Biochemist: The target is a Pseudomonas carrier domain-containing protein: MEDTVLKLIEEAMEAGEGTLSKEQSLDWDSIAVLTFMSLANERLDKNLSANRLNACKSVDDVIGLVTES

The starting design is an 81-residue minibinder: SQPEIDALRGVYDAVKDKFERHPDAMAAKALKLLRFARGVVQGNLGGDESLSDQQKADVADLMSDLDDLIAVVEKQVPLNN

Structure prediction before any mutation:
Amino acid sequence: MEDTVLKLIEEAMEAGEGTLSKEQSLDWDSIAVLTFMSLANERLDKNLSANRLNACKSVDDVIGLVTES
Amino acid sequence: SQPEIDALRGVYDAVKDKFERHPDAMAAKALKLLRFARGVVQGNLGGDESLSDQQKADVADLMSDLDDLIAVVEKQVPLNN
Repeated sequence: MEDTVLKLIEEAMEAGEGTLSKEQSLDWDSIAVLTFMSLANERLDKNLSANRLNACKSVDDVIGLVTES
Repeated sequence: SQPEIDALRGVYDAVKDKFERHPDAMAAKALKLLRFARGVVQGNLGGDESLSDQQKADVADLMSDLDDLIAVVEKQVPLNN
């Protein structure tokens, strides 16, 4: 699950595969957030909150949101 | 909730701005994202009885803005040839 979420974040930000780590601070814009929400819905069947995703400060924060939903 | 309304308004603004700057390059992506965002607004905020009258009006305005922008963007994307 964690590696899957990491790869979706990389895809949403158009970062290269393997460029992010779980402890890395996350600096993404609203388009990347929405793209990630769309990917998580499509591939993981998760309905995530834009507000809570905007508040995430690290990849690990995002993994936590996906895991709790 | 007001934070979720604000976040989704911000998402709309960002997609609109990027589409306006790069209409040909962004049209297909913007359409997909806007349709998804519309579903999120409707599903998460549509019919939420805990919202104030002002918040309900803000959600309706956001839905209307999304529908309008989707219609504009659809004209840039030849989905049905």

Where do they meet?

Structural biologist: Mainly along the target's helical stretch from S30 to N41. The binder's second helix lays L33, F36, A37 and V40 against it, while its first helix adds V11 and K18. Nearby, binder E4 and A7 meet target S49, A50 and N51, and binder K29 forms a salt bridge with target E14. All the structures and binding effects here are computed, not measured.

Biochemist: Should A37->L, in the binder's second helix, be avoided?

Structural biologist: No, it is predicted to boost binding. Both side chains rest against target L34, but leucine is larger and probably covers more of that nonpolar surface. This mutant becomes the running best.

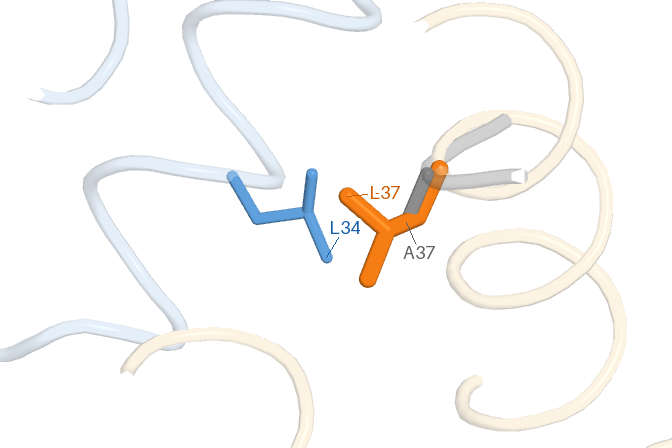
A37->L beside target L34, with the old side chain gray, the new one orange and target residues blue. Dashes in these pictures mark polar contacts in a single prediction; the text goes by what most predictions agree on, which may be fewer bonds.

Biochemist: What's the verdict on Q2->M?

Structural biologist: Favourable: predicted binding improves, so it is carried forward. Neither residue makes lasting contact with the target from this N-terminal loop, so the contacts don't explain the gain.

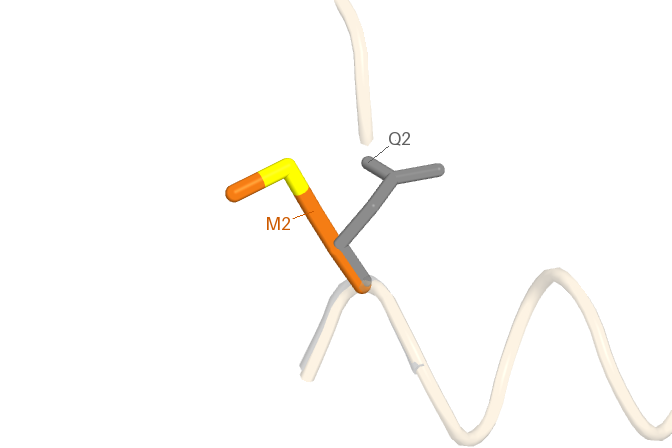
Q2->M, with no target residue close enough to draw.

Biochemist: Does the K29->R mutant lose affinity for the target?

Structural biologist: No, predicted affinity is preserved. Lysine's salt bridge to target E14 gives way to arginine brushing E14, I31 and T35. Keeping the positive charge may be enough, but with no gain, lysine stays.

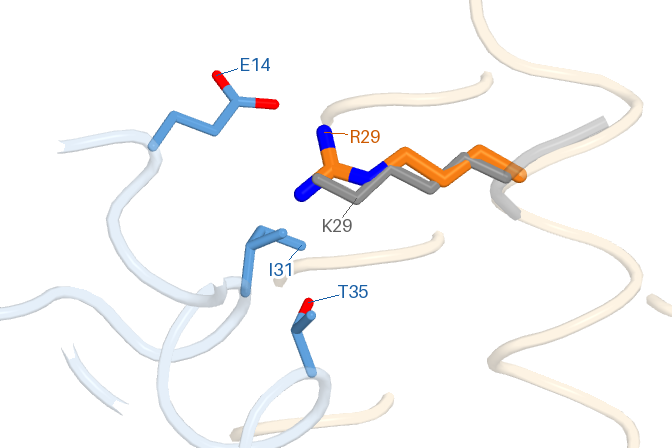
K29->R with target E14, I31 and T35.

Biochemist: Should L8->R, in the first helix, be avoided?

Structural biologist: Yes, predicted binding drops sharply. Leucine only grazes target M37 and A50, and arginine grazes just A50. Binder E4, however, loses its hydrogen bonds to target S49 and the A50 backbone. A long, charged side chain beside this nonpolar patch may unsettle the helix, and a new salt bridge from binder K32 to target E42 doesn't compensate.

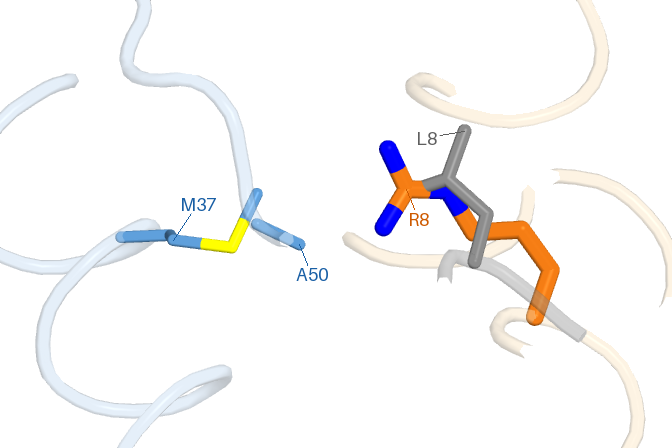
L8->R with target M37 and A50.

Biochemist: What's the verdict on E4->Q/K29->R?

Structural biologist: Unfavourable, with much weaker predicted binding. Glutamate hydrogen-bonds to target S49 and the backbone of A50 and N51, whereas glutamine just skims N51. Arginine pairs with target E14 and hydrogen-bonds to T35. Since K29->R alone is neutral, suspicion falls on E4->Q: a neutral amide probably can't replace a carboxylate that accepts several hydrogen bonds at once.

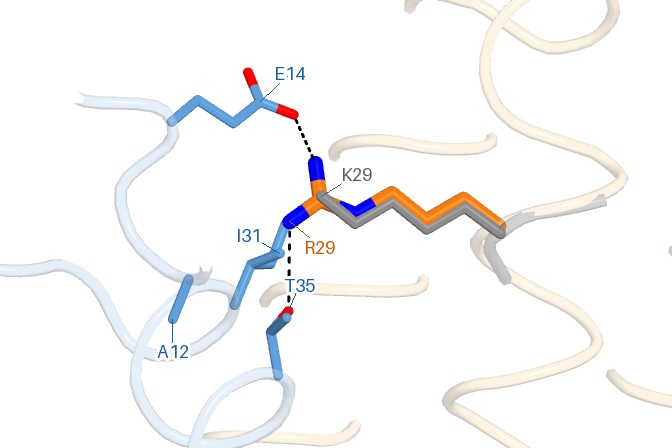
K29->R with target A12, E14, I31 and T35.

Biochemist: Does the V11->M/L45->F mutant lose affinity?

Structural biologist: No, it is predicted to gain affinity, and both replacements join the running best. Valine touches target S30 and L34, while the longer, flexible methionine reaches V33, L34, M37 and A50. Binder E4 and L8 also settle against A50. Position 45, in the second helix, has no lasting target contact either way. Fuller hydrophobic packing is a plausible cause, but neither replacement is tested alone.

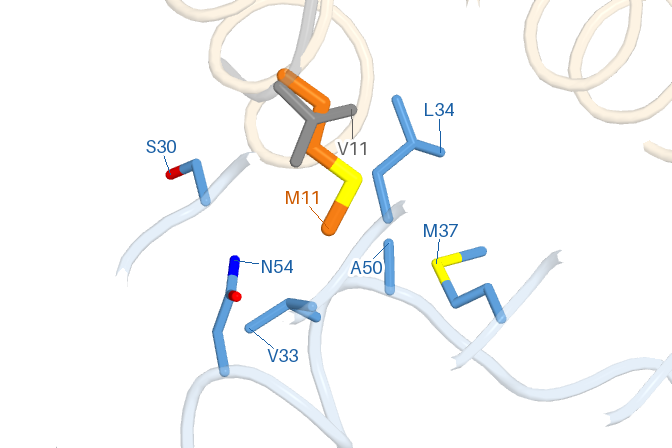
V11->M with target S30, V33, L34, M37, A50 and N54.

Biochemist: Should E4->Q/L33->M be avoided?

Structural biologist: Yes, modelled binding falls steeply. Glutamine again lacks glutamate's hydrogen bonds, and binder L8 comes away from target A50. Methionine at 33 keeps target L34 but exchanges T35 for I31. The pattern echoes the other E4->Q mutant, though methionine's share can't be separated.

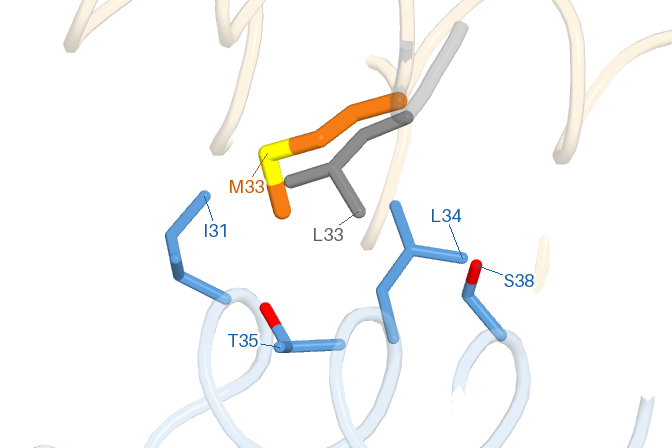
L33->M with target I31, L34, T35 and S38.

Biochemist: What's the verdict on L33->Y?

Structural biologist: Unfavourable, with weaker predicted binding. Tyrosine keeps leucine's contacts with target L34 and T35, adds I31 and hydrogen-bonds to T35. But binder L37 loses its hold on L34, so the bulky ring may gain its contacts at a neighbour's expense.

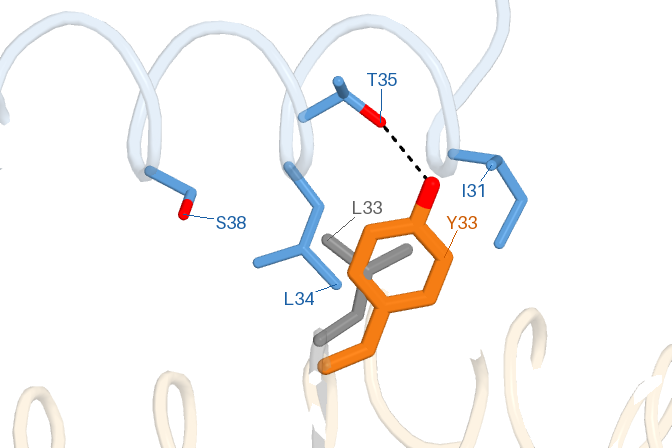
L33->Y with target I31, L34, T35 and S38.

Biochemist: Does the E4->H mutant lose affinity?

Structural biologist: Yes, predicted affinity is lost. Histidine leans on target N51 without any of glutamate's hydrogen bonds, and binder L8 slips off A50. The ring seems a poor match for the donors around target S49.

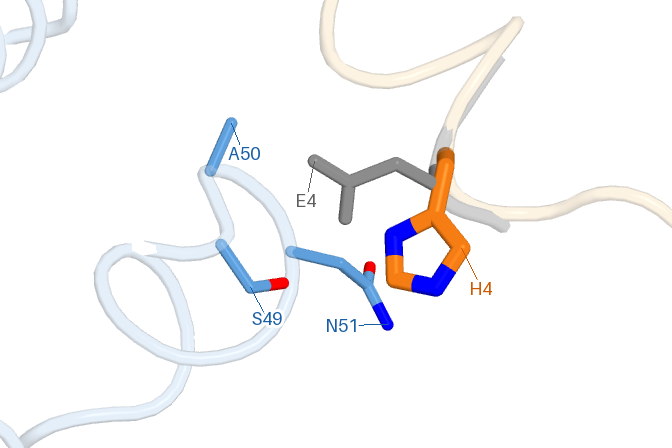
E4->H with target S49, A50 and N51.

Biochemist: Should E4->N/K29->A be avoided?

Structural biologist: Yes, expect a large drop in binding. Asparagine hydrogen-bonds to target N51 but leaves S49 and A50, and binder A7 and L8 lose their contacts there too. Alanine can't form the salt bridge to target E14. Two polar attachments are disrupted together, so this mutant alone can't apportion the loss.

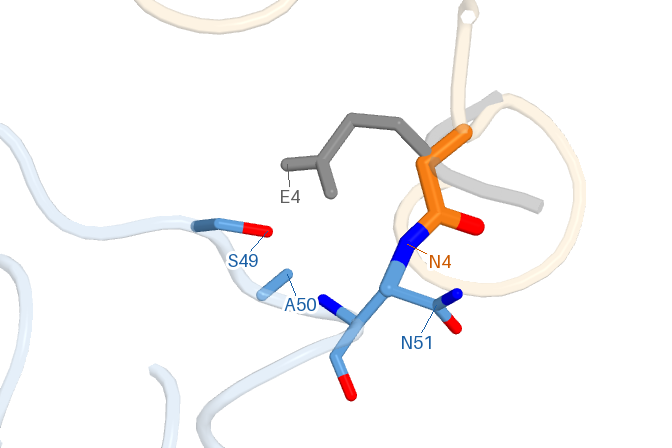
E4->N with target S49, A50 and N51.

Biochemist: What's the verdict on L8->V?

Structural biologist: Neutral. Predicted binding is essentially unchanged, and leucine stays. Valine touches target A50 more lightly, while binder V40 picks up target M37. Set beside the arginine result, this suggests that staying nonpolar matters more here than exact size.

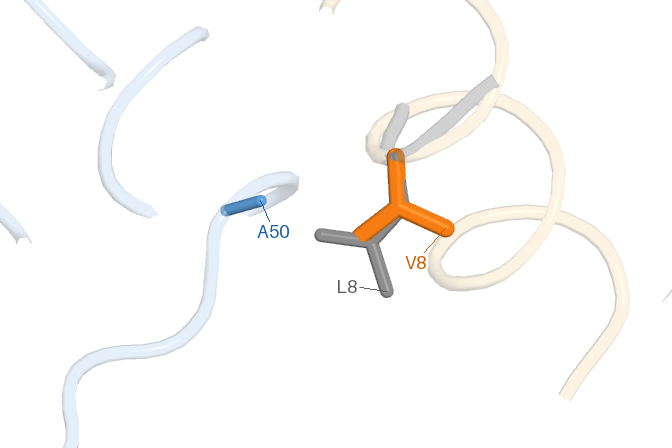
L8->V with target A50.

Biochemist: Does the Q54->E mutant lose affinity?

Structural biologist: No, modelled affinity holds, and the running best is unchanged. The position lies in the binder's third helix, where neither residue engages the target, so the added charge probably matters little.

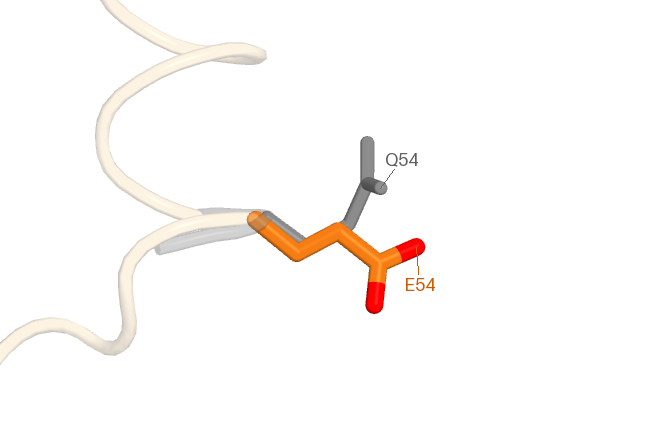
Q54->E, with no target residue near enough to show.

Biochemist: Should P3->N be avoided?

Structural biologist: Not necessarily; it's predicted to be neutral, so proline stays. Proline sits against target N51 and asparagine only brushes it, but the backbone of binder M2 gains a hydrogen bond to N51, perhaps evening things out.

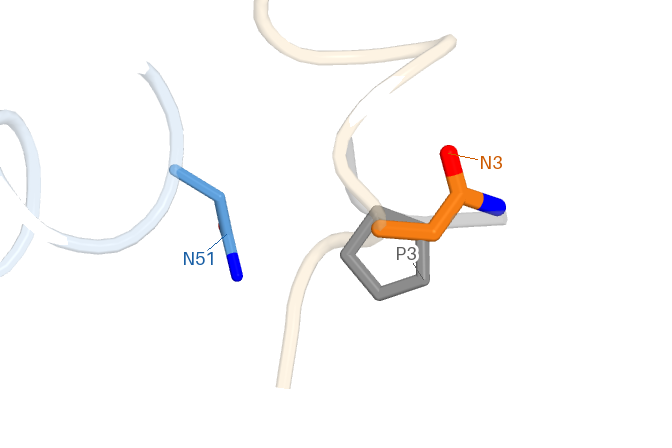
P3->N with target N51.

Biochemist: What's the verdict on E4->K?

Structural biologist: Unfavourable, with weaker computed binding. Lysine's amine donates hydrogen bonds where glutamate accepts them, and it makes only glancing contact with target N51. Binder L8 leaves A50, and the K32 salt bridge to target E42 reappears without rescuing the design.

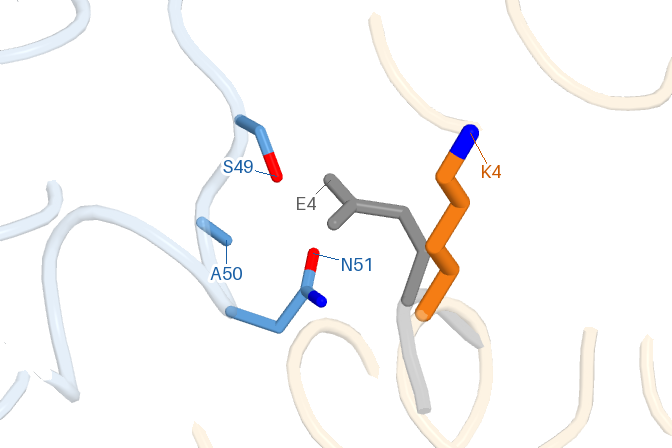
E4->K with target S49, A50 and N51.

Biochemist: Does the D6->N mutant lose affinity?

Structural biologist: No, predicted affinity is about the same, and aspartate is kept. Although close to E4 in the first helix, neither residue at position 6 holds onto the target, which may be why this charge is dispensable.

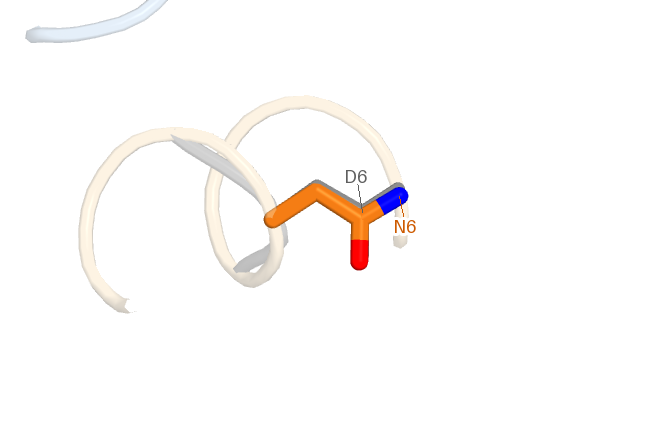
D6->N, with no target residue within drawing range.

Biochemist: Should E4->N on its own be avoided?

Structural biologist: Yes, predicted binding drops. The shorter, neutral asparagine rests on target N51 without hydrogen bonds, and binder A7 and L8 lose their packing. The fall is smaller than for E4->N/K29->A, suggesting that K29 contributes, at least once E4 is gone.

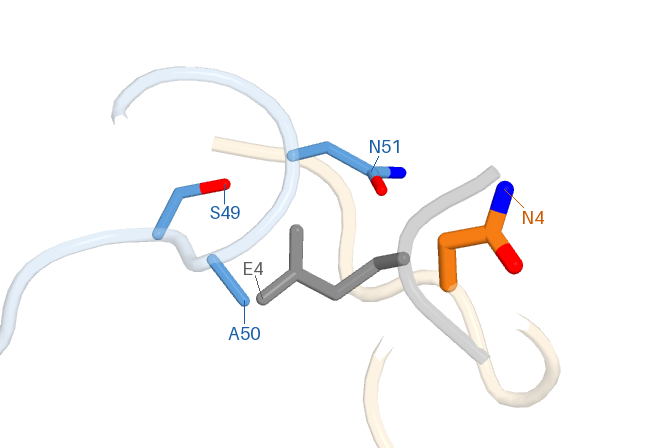
E4->N alone, with target S49, A50 and N51.

Biochemist: What's the verdict on P3->K/E4->D?

Structural biologist: Unfavourable: predicted binding weakens. Lysine touches target N51, as proline does. Aspartate keeps the charge and the hydrogen bonds to S49 and the N51 backbone, but loses the bond to the A50 backbone and the packing against S49 and A50. Binder L8 also leaves A50. Aspartate may simply be too short, though P3->K could share the blame.

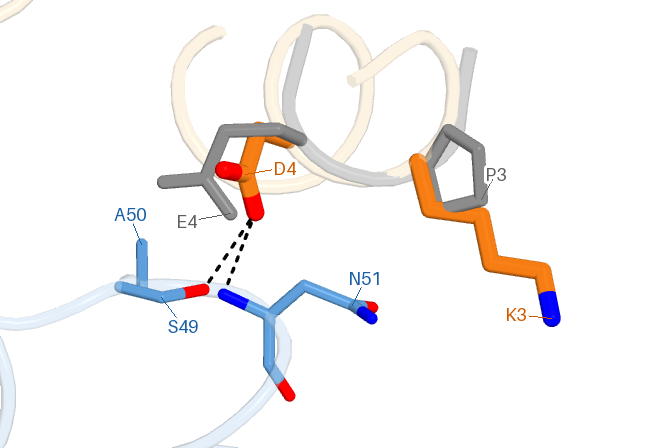
P3->K/E4->D with target S49, A50 and N51.

Biochemist: Which design comes out best overall?

Structural biologist: The one carrying Q2->M/V11->M/A37->L/L45->F. It is predicted to bind far better than the start, with a confidently modelled interface.

Its sequence is: SMPEIDALRGMYDAVKDKFERHPDAMAAKALKLLRFLRGVVQGNFGGDESLSDQQKADVADLMSDLDDLIAVVEKQVPLNN

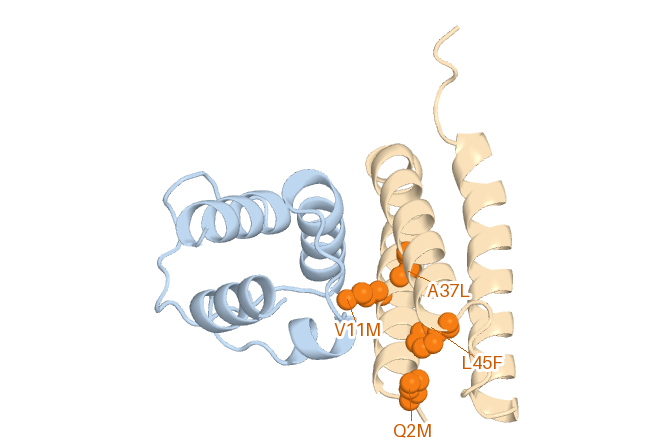
The final complex, with the target pale blue, the binder pale orange and side chains that differ from the start as orange spheres.

Biochemist: So what does this target want from a binder?

Structural biologist: The predictions favour glutamate at binder position 4, with the charge and reach to hydrogen-bond to target S49 and the A50 and N51 backbone. Every mutant replacing it fares worse. They also favour nonpolar cover around target L34 and M37: leucine at 33 and 37, methionine at 11, which arrives together with F45, and F36, which is never varied. Position 8 suits leucine or valine beside target A50, and position 29 suits lysine or arginine near target E14. Positions 3, 6 and 54 tolerate the single replacements tried. The predictions argue against arginine at 8, tyrosine at 33 and, most consistently, anything that loosens E4's grip.